# Editing a minibinder against a Bacillota helix-turn-helix protein

The target is a helix-turn-helix protein from Bacillota, possibly a single domain of it.

Target sequence: MKKDTYNVEGIEIEVEHIDRNDGNRERRLVAYQFKAIREQSGMNRKEFSEWLGIPYRTMQEWELGRRQMPDYVLRLIAYKVKMEKERGNL

Starting binder: SYGAEGIRLLFEALEEVEKPENLIILAGMILNAVKHYPIDKEFIKKAAKKIKKVIKEAKKGGDVKELIKKLKKLKKKLEKEIEKS

Structure prediction before any mutation:
Amino acid sequence: MKKDTYNVEGIEIEVEHIDRNDGNRERRLVAYQFKAIREQSGMNRKEFSEWLGIPYRTMQEWELGRRQMPDYVLRLIAYKVKMEKERGNL
Amino acid sequence: SYGAEGIRLLFEALEEVEKPENLIILAGMILNAVKHYPIDKEFIKKAAKKIKKVIKEAKKGGDVKELIKKLKKLKKKLEKEIEKS
Repeated sequence: MKKDTYNVEGIEIEVEHIDRNDGNRERRLVAYQFKAIREQSGMNRKEFSEWLGIPYRTMQEWELGRRQMPDYVLRLIAYKVKMEKERGNL
Repeated sequence: SYGAEGIRLLFEALEEVEKPENLIILAGMILNAVKHYPIDKEFIKKAAKKIKKVIKEAKKGGDVKELIKKLKKLKKKLEKEIEKS
């Protein structure tokens, strides 16, 4: 399985490659990046939603690519995970 | 502390947010950040004002009662943080 590397607000992630001709590439890419960031936090979806204060259903819809996550939300979440890992809280 | 870059990201997000459901998420993230890090009172005031504006605009629209209820609750919590700081 091919993987691409991204840097989101200082956190480096690897995500499954998405065909450049995929009509849903942008939504799926953000969803894959979000999942990778959550996995780096060491938390499952329920724990992550509680930690962030975001409703579980919203978390699920973003990660499954059913709902477009705004880019600024992804950046804020990535930054929080990076900082908390650096502080030893994760 | 929540670093300068984190504050900049929150500021940019507050300026970009338009939809009530996204503002609910952002407000929750700000309240969570305030619990753990010092956040400038002027930024918190700006967030509360943005919520008031979005509520006013949402009342002109359709069926958004639950979103307005959540936004009012978050605005009240932000206002409390201003008083503590």

All structures and outcomes here are computed predictions, and none has been tested in the lab.

## Design 1: L9A

The L9A variant's engagement with the target is predicted to fade. In the starting binder, our initial template, Leu9 extends from the first helix to rest against the target's Glu9, Leu76 and Tyr79. Alanine probably cannot reach across that largely hydrophobic patch, though the variant has no reliable placement on the target to confirm this. Leu9 stays.

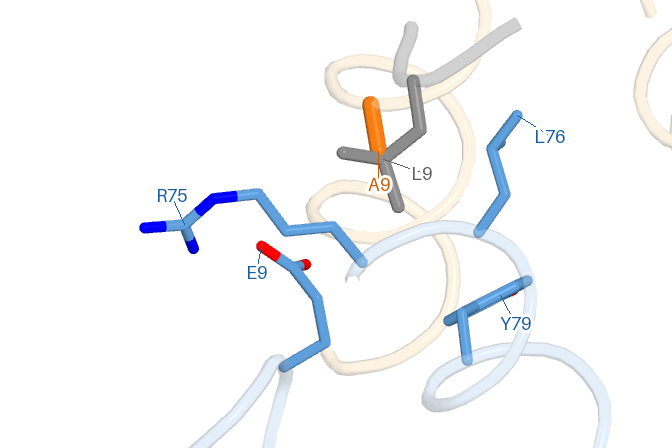
L9A beside the target's Glu9, Arg75, Leu76 and Tyr79, with the old side chain in gray, the new one in orange and target residues in blue. Only one of the repeated predictions is pictured each time, with dashes for its possible hydrogen bonds; only those that persist from model to model count as bonds in the text.

## Design 2: V17W

Relative to the template, V17W weakens the predicted association. The binder's Val17 sits in the loop after the first helix, against the target's Tyr72. With tryptophan there, the arrangement of the complex becomes uncertain. The double ring may be too bulky for a spot that suits compact valine, and the edit is dropped.

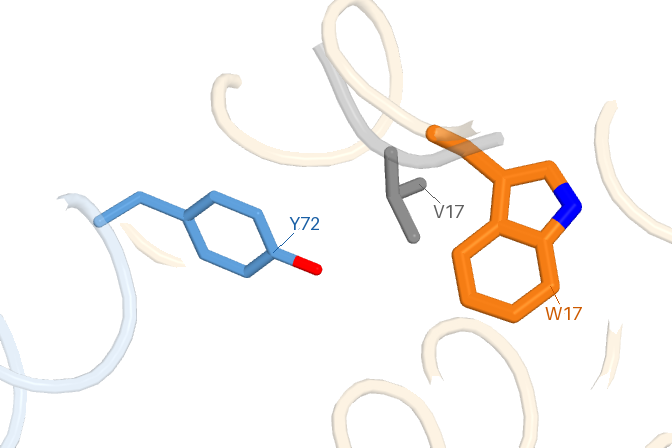
V17W next to the target's Tyr72.

## Design 3: A13Y

The A13Y variant shows reduced binding in the prediction. Ala13, on the binder's first helix, also lies against the target's Tyr72. A methyl group lets a helix approach closely, so tyrosine could be holding the surfaces apart, although its own contacts cannot be assigned with confidence. The template keeps alanine.

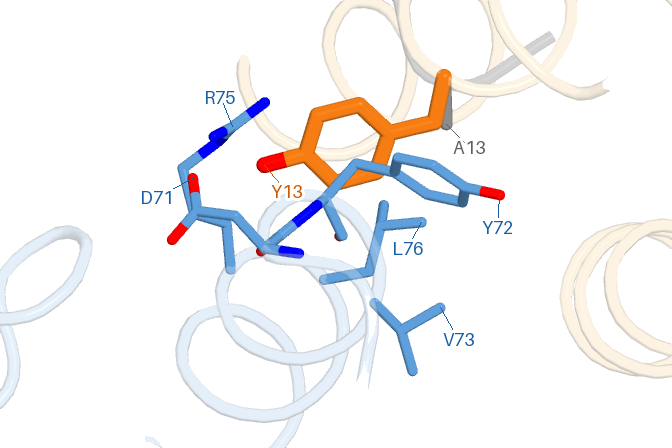
A13Y laid onto the template's pose, with the target's Tyr72, Arg75 and Leu76 among the residues nearby.

## Design 4: G3Y

Next comes G3Y, and the result is expected to be a looser binder than the template. Gly3, in the binder's N-terminal loop, only grazes the target's Tyr79. Tyrosine offers more surface, yet no dependable bound arrangement emerges. The loop may need glycine's flexibility or small size, and Gly3 remains.

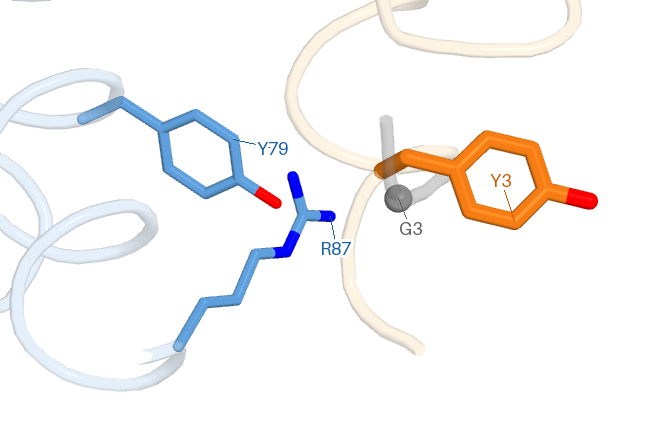
G3Y laid onto the template's pose, near the target's Tyr79 and Arg87.

## Design 5: L9F

In the L9F variant, predicted recognition of the target is poorer than in the template. It is unclear what replaces leucine's contacts with the target's Glu9, Leu76 and Tyr79, because the variant cannot be placed reliably. Both a smaller and a larger hydrophobic residue fare worse here, suggesting that leucine's shape matters. Leu9 is retained.

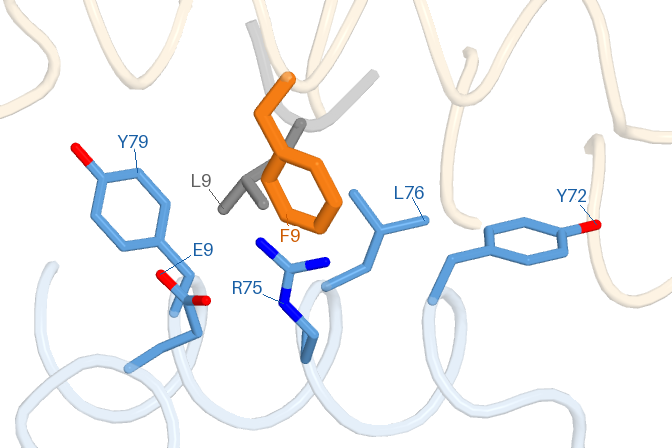
L9F among the target's Glu9, Tyr72, Arg75, Leu76 and Tyr79.

## Design 6: Y2F

With Y2F, modelled engagement with the target intensifies greatly. The edit removes a hydroxyl from the binder's N-terminal loop, and the ring leans on the target's Tyr79 both before and after.

The binder shifts, however. Its Ala13 now meets the target's Leu76, its Asn22 meets Val73, and its Glu21 forms a salt bridge with Arg67. In exchange, binder Leu10 leaves target Leu76, and binder Tyr37 loses its hydrogen bond to target Glu84. Burying an unpaired hydroxyl is costly, so phenylalanine may settle more easily against this surface. The Y2F variant becomes the template.

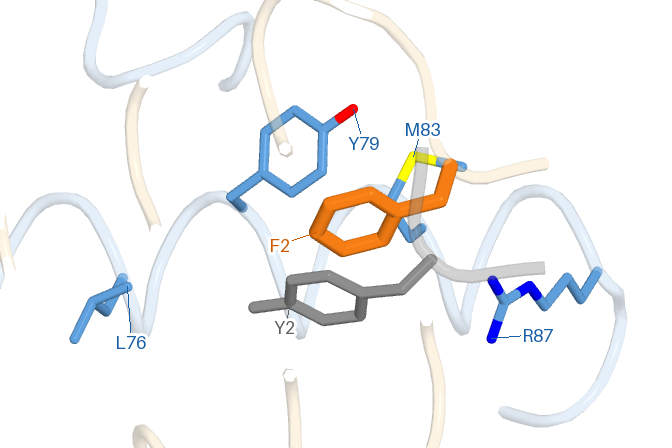
Y2F with the target's Leu76, Tyr79, Met83 and Arg87.

## Design 7: E16N

Compared with the new template, E16N sharply weakens the computed association. Glu16, at the end of the binder's first helix, lies along the target's Tyr72. Asparagine is shorter and uncharged, and the variant finds no convincing position on the target. The old contact alone does not explain so large a drop. Glu16 stays.

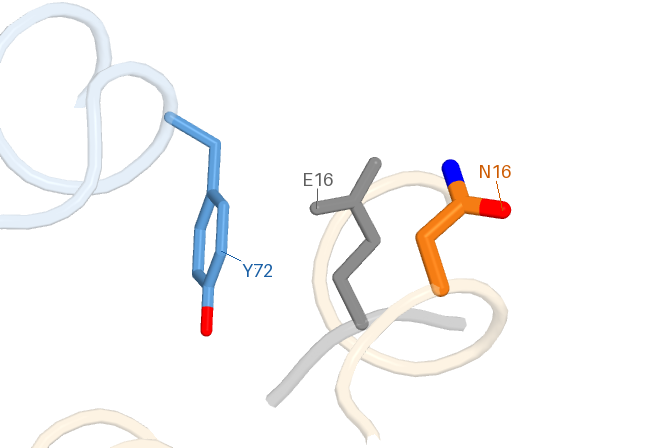
E16N beside the target's Tyr72.

## Design 8: H36Q

The H36Q variant shows greatly improved predicted binding. His36, on the binder's second helix, rests against the target's Arg87. Glutamine instead hydrogen-bonds to the target's Lys80 and to the backbone of its Trp51. A flexible side chain ending in an amide can both donate and accept hydrogen bonds, which plausibly suits it to linking these sites.

The binder moves again. Its Ser1 gains a backbone hydrogen bond to target Arg87, its Phe2 reaches Met83, and its Leu10 returns to Leu76. Meanwhile, target Arg75 loses its contact with binder Leu9 and its salt bridge with binder Glu12, and binder Ala13 leaves target Leu76. H36Q joins Y2F in the template.

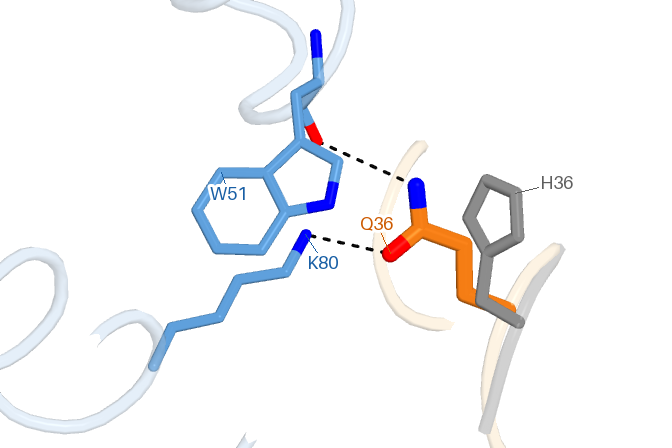
H36Q with the target's Trp51 and Lys80, the previous binder laid onto the new pose.

## Design 9: M29N

The edit here is M29N, and it gives a looser predicted binder than the template. Met29, midway along the binder's second helix, touches the target's Ile54 and Val73. Asparagine contacts target Leu76 instead, and the binder repositions.

The contacts that binder Leu9, Glu12 and Ala13 gave up with H36Q return. But the binder's Ser1 and Phe2 lose their backbone hydrogen bonds to target Arg87 and Tyr79, and its Glu5 comes off that tyrosine. A short polar side chain is probably a poor substitute for methionine on a greasy patch. Met29 is kept.

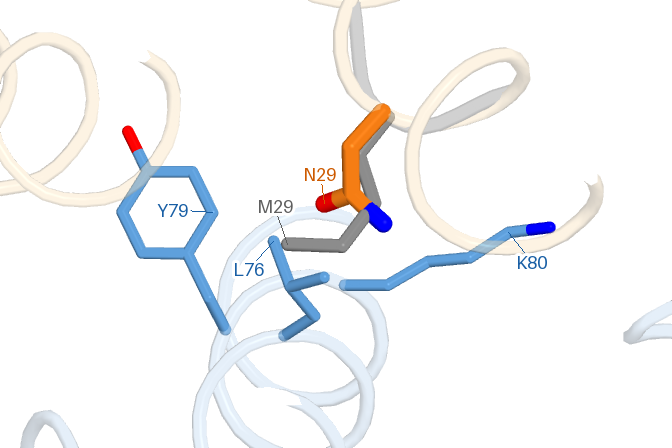
M29N near the target's Leu76, Tyr79 and Lys80, the template laid onto the new pose.

## Design 10: F2R

The F2R variant's engagement is expected to fall steeply. In the template, binder Phe2 nestles against the target's Tyr79, Lys80 and Met83 and makes a backbone hydrogen bond to Tyr79. Arginine leaves the complex without a trustworthy geometry. It removes the ring and brings positive charge near target Lys80 and Arg87, either of which could be responsible. Phe2 stays.

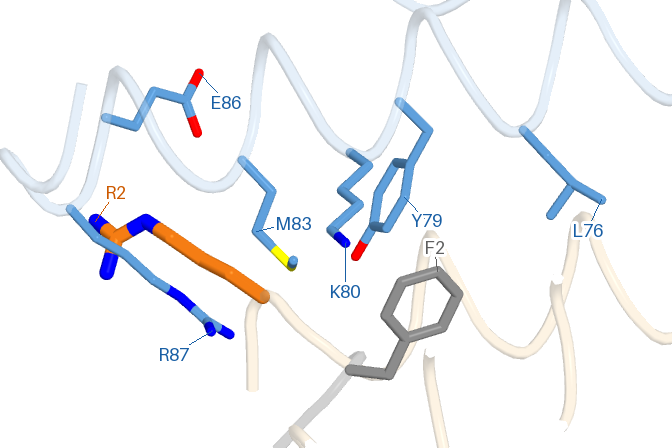
F2R laid onto the template's pose, among target residues including Tyr79, Lys80, Met83 and Arg87.

## Design 11: E16N with H36Q in place

Relative to the current template, E16N leaves the predicted association about the same. Binder Glu16 now has a salt bridge to target Arg75 as well as its contact with Tyr72. Asparagine keeps the ring contact, while the binder's Glu12 takes over the salt bridge.

That handover may cushion the edit, and Gln36 may help hold the binder in place. The contrast with design 7 shows that an edit's effect depends on the rest of the sequence. The template is unchanged.

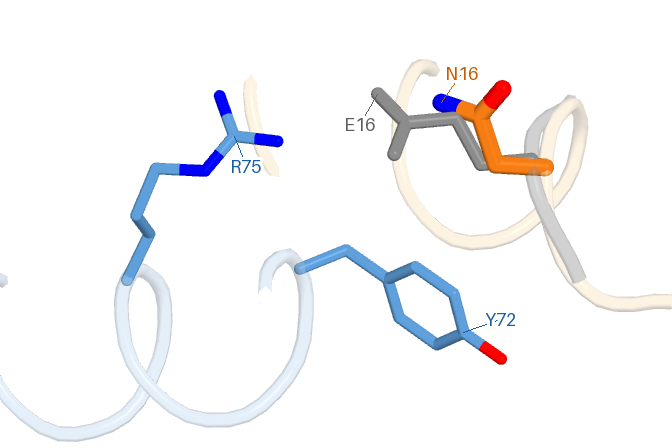
E16N with the target's Tyr72 and Arg75.

## Design 12: N32V

The N32V variant shows essentially unchanged binding in the model. At this position on the binder's second helix, both side chains lie against the target's Leu52 and Gly53, so polarity seems to matter little. Elsewhere, binder Tyr37 gains packing against target Glu84, while binder Ile25 loses touch with target Pro55. The edit is not carried forward.

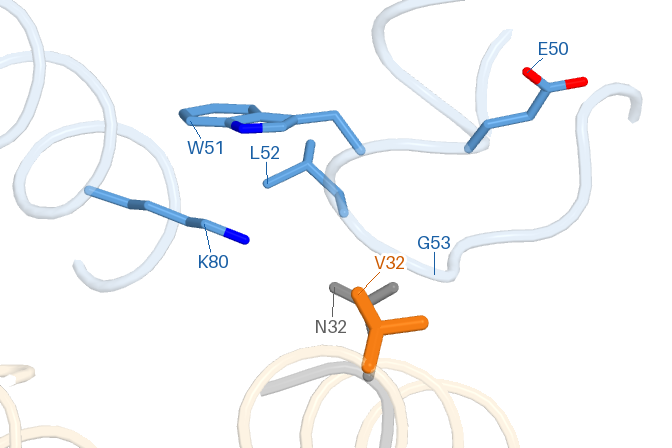
N32V alongside the target's Glu50, Trp51, Leu52, Gly53 and Lys80.

## Design 13: S1E

Now it is the turn of S1E, which is computed to bind more loosely than the template. The binder's first residue keeps its backbone hydrogen bond to target Arg87, but glutamate adds no salt bridge there. Binder Gly6 also loses its backbone hydrogen bond to target Tyr79, hinting that the edit unsettles the N-terminal segment. Ser1 remains.

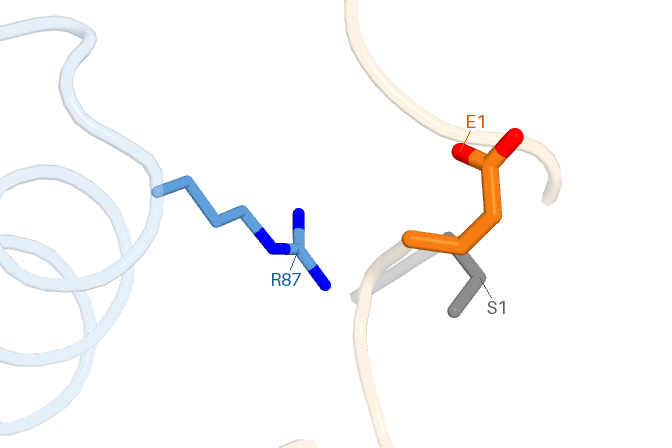
S1E next to the target's Arg87.

## Design 14: V17L

In the V17L variant, modelled recognition is far poorer than in the template. Binder Val17 sits against target Tyr72, whereas the leucine variant has no well-defined bound position. Leucine adds just one carbon and branches farther from the backbone. Together with V17W, this suggests that the site has little room beyond valine, which is kept.

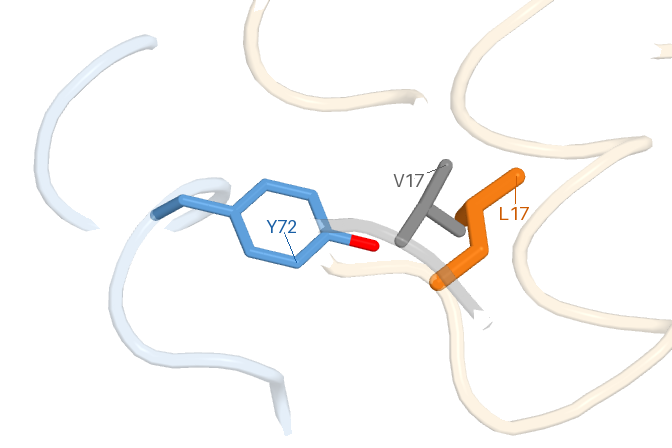
V17L beside the target's Tyr72.

## Design 15: E21G

With E21G, predicted engagement fades. Glu21, early in the binder's second helix, only brushes target Arg67 in this template, and glycine makes no lasting contact. Binder Asn22 also parts from target Pro70, and binder Gly6 loses its backbone hydrogen bond to target Tyr79. Glycine tends to destabilize helices, so the cost may be indirect. Glu21 stays.

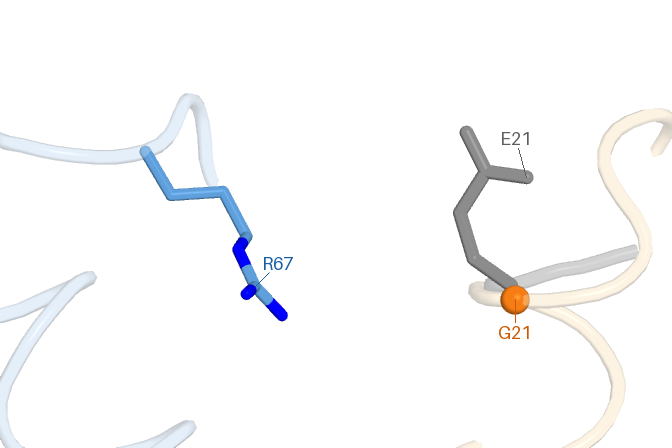
E21G near the target's Arg67.

## Design 16: G28S

Relative to the template, G28S makes little difference to the predicted association. Glycine and serine alike only skim the target's Gly53 from the binder's second helix. There appears to be room for a small side chain but little for it to do, and the template keeps Gly28.

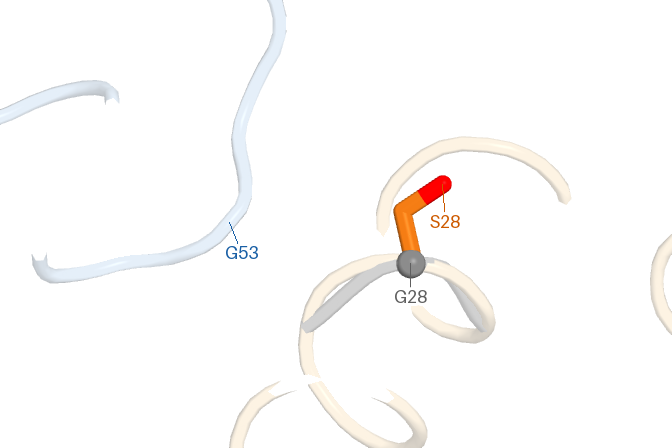
G28S opposite the target's Gly53.

## The final design: Y2F and H36Q

The best design overall is design 8, which carries Y2F and H36Q. It is predicted to bind far better than the starting binder, with a confidently modelled interface.

Final binder: SFGAEGIRLLFEALEEVEKPENLIILAGMILNAVKQYPIDKEFIKKAAKKIKKVIKEAKKGGDVKELIKKLKKLKKKLEKEIEKS

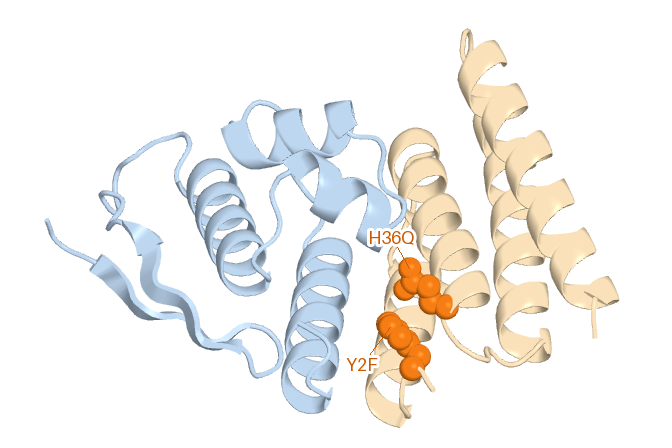
The whole final complex, with the target in pale blue, the binder in pale orange and the side chains changed by Y2F and H36Q as orange spheres.

## What this target wants

The predictions favor close-fitting hydrophobic residues along the target helix that runs through Tyr72, Leu76, Tyr79 and Met83. On the binder, that means phenylalanine at position 2, leucine at 9, alanine at 13 and valine at 17.

On the binder's second helix, they favor methionine at 29, against target Ile54 and Val73, and glutamine at 36, hydrogen-bonding to target Trp51 and Lys80. Binder Ile25 and Tyr37 also line the interface, though neither is edited here. Binder positions 28 and 32 tolerate serine and valine respectively, while position 16 tolerates asparagine only in the template containing Gln36.

The predictions argue against extra bulk at binder positions 3, 13 and 17, alanine or phenylalanine at 9, glutamate at 1, arginine at 2, glycine at 21 and a short polar residue at 29.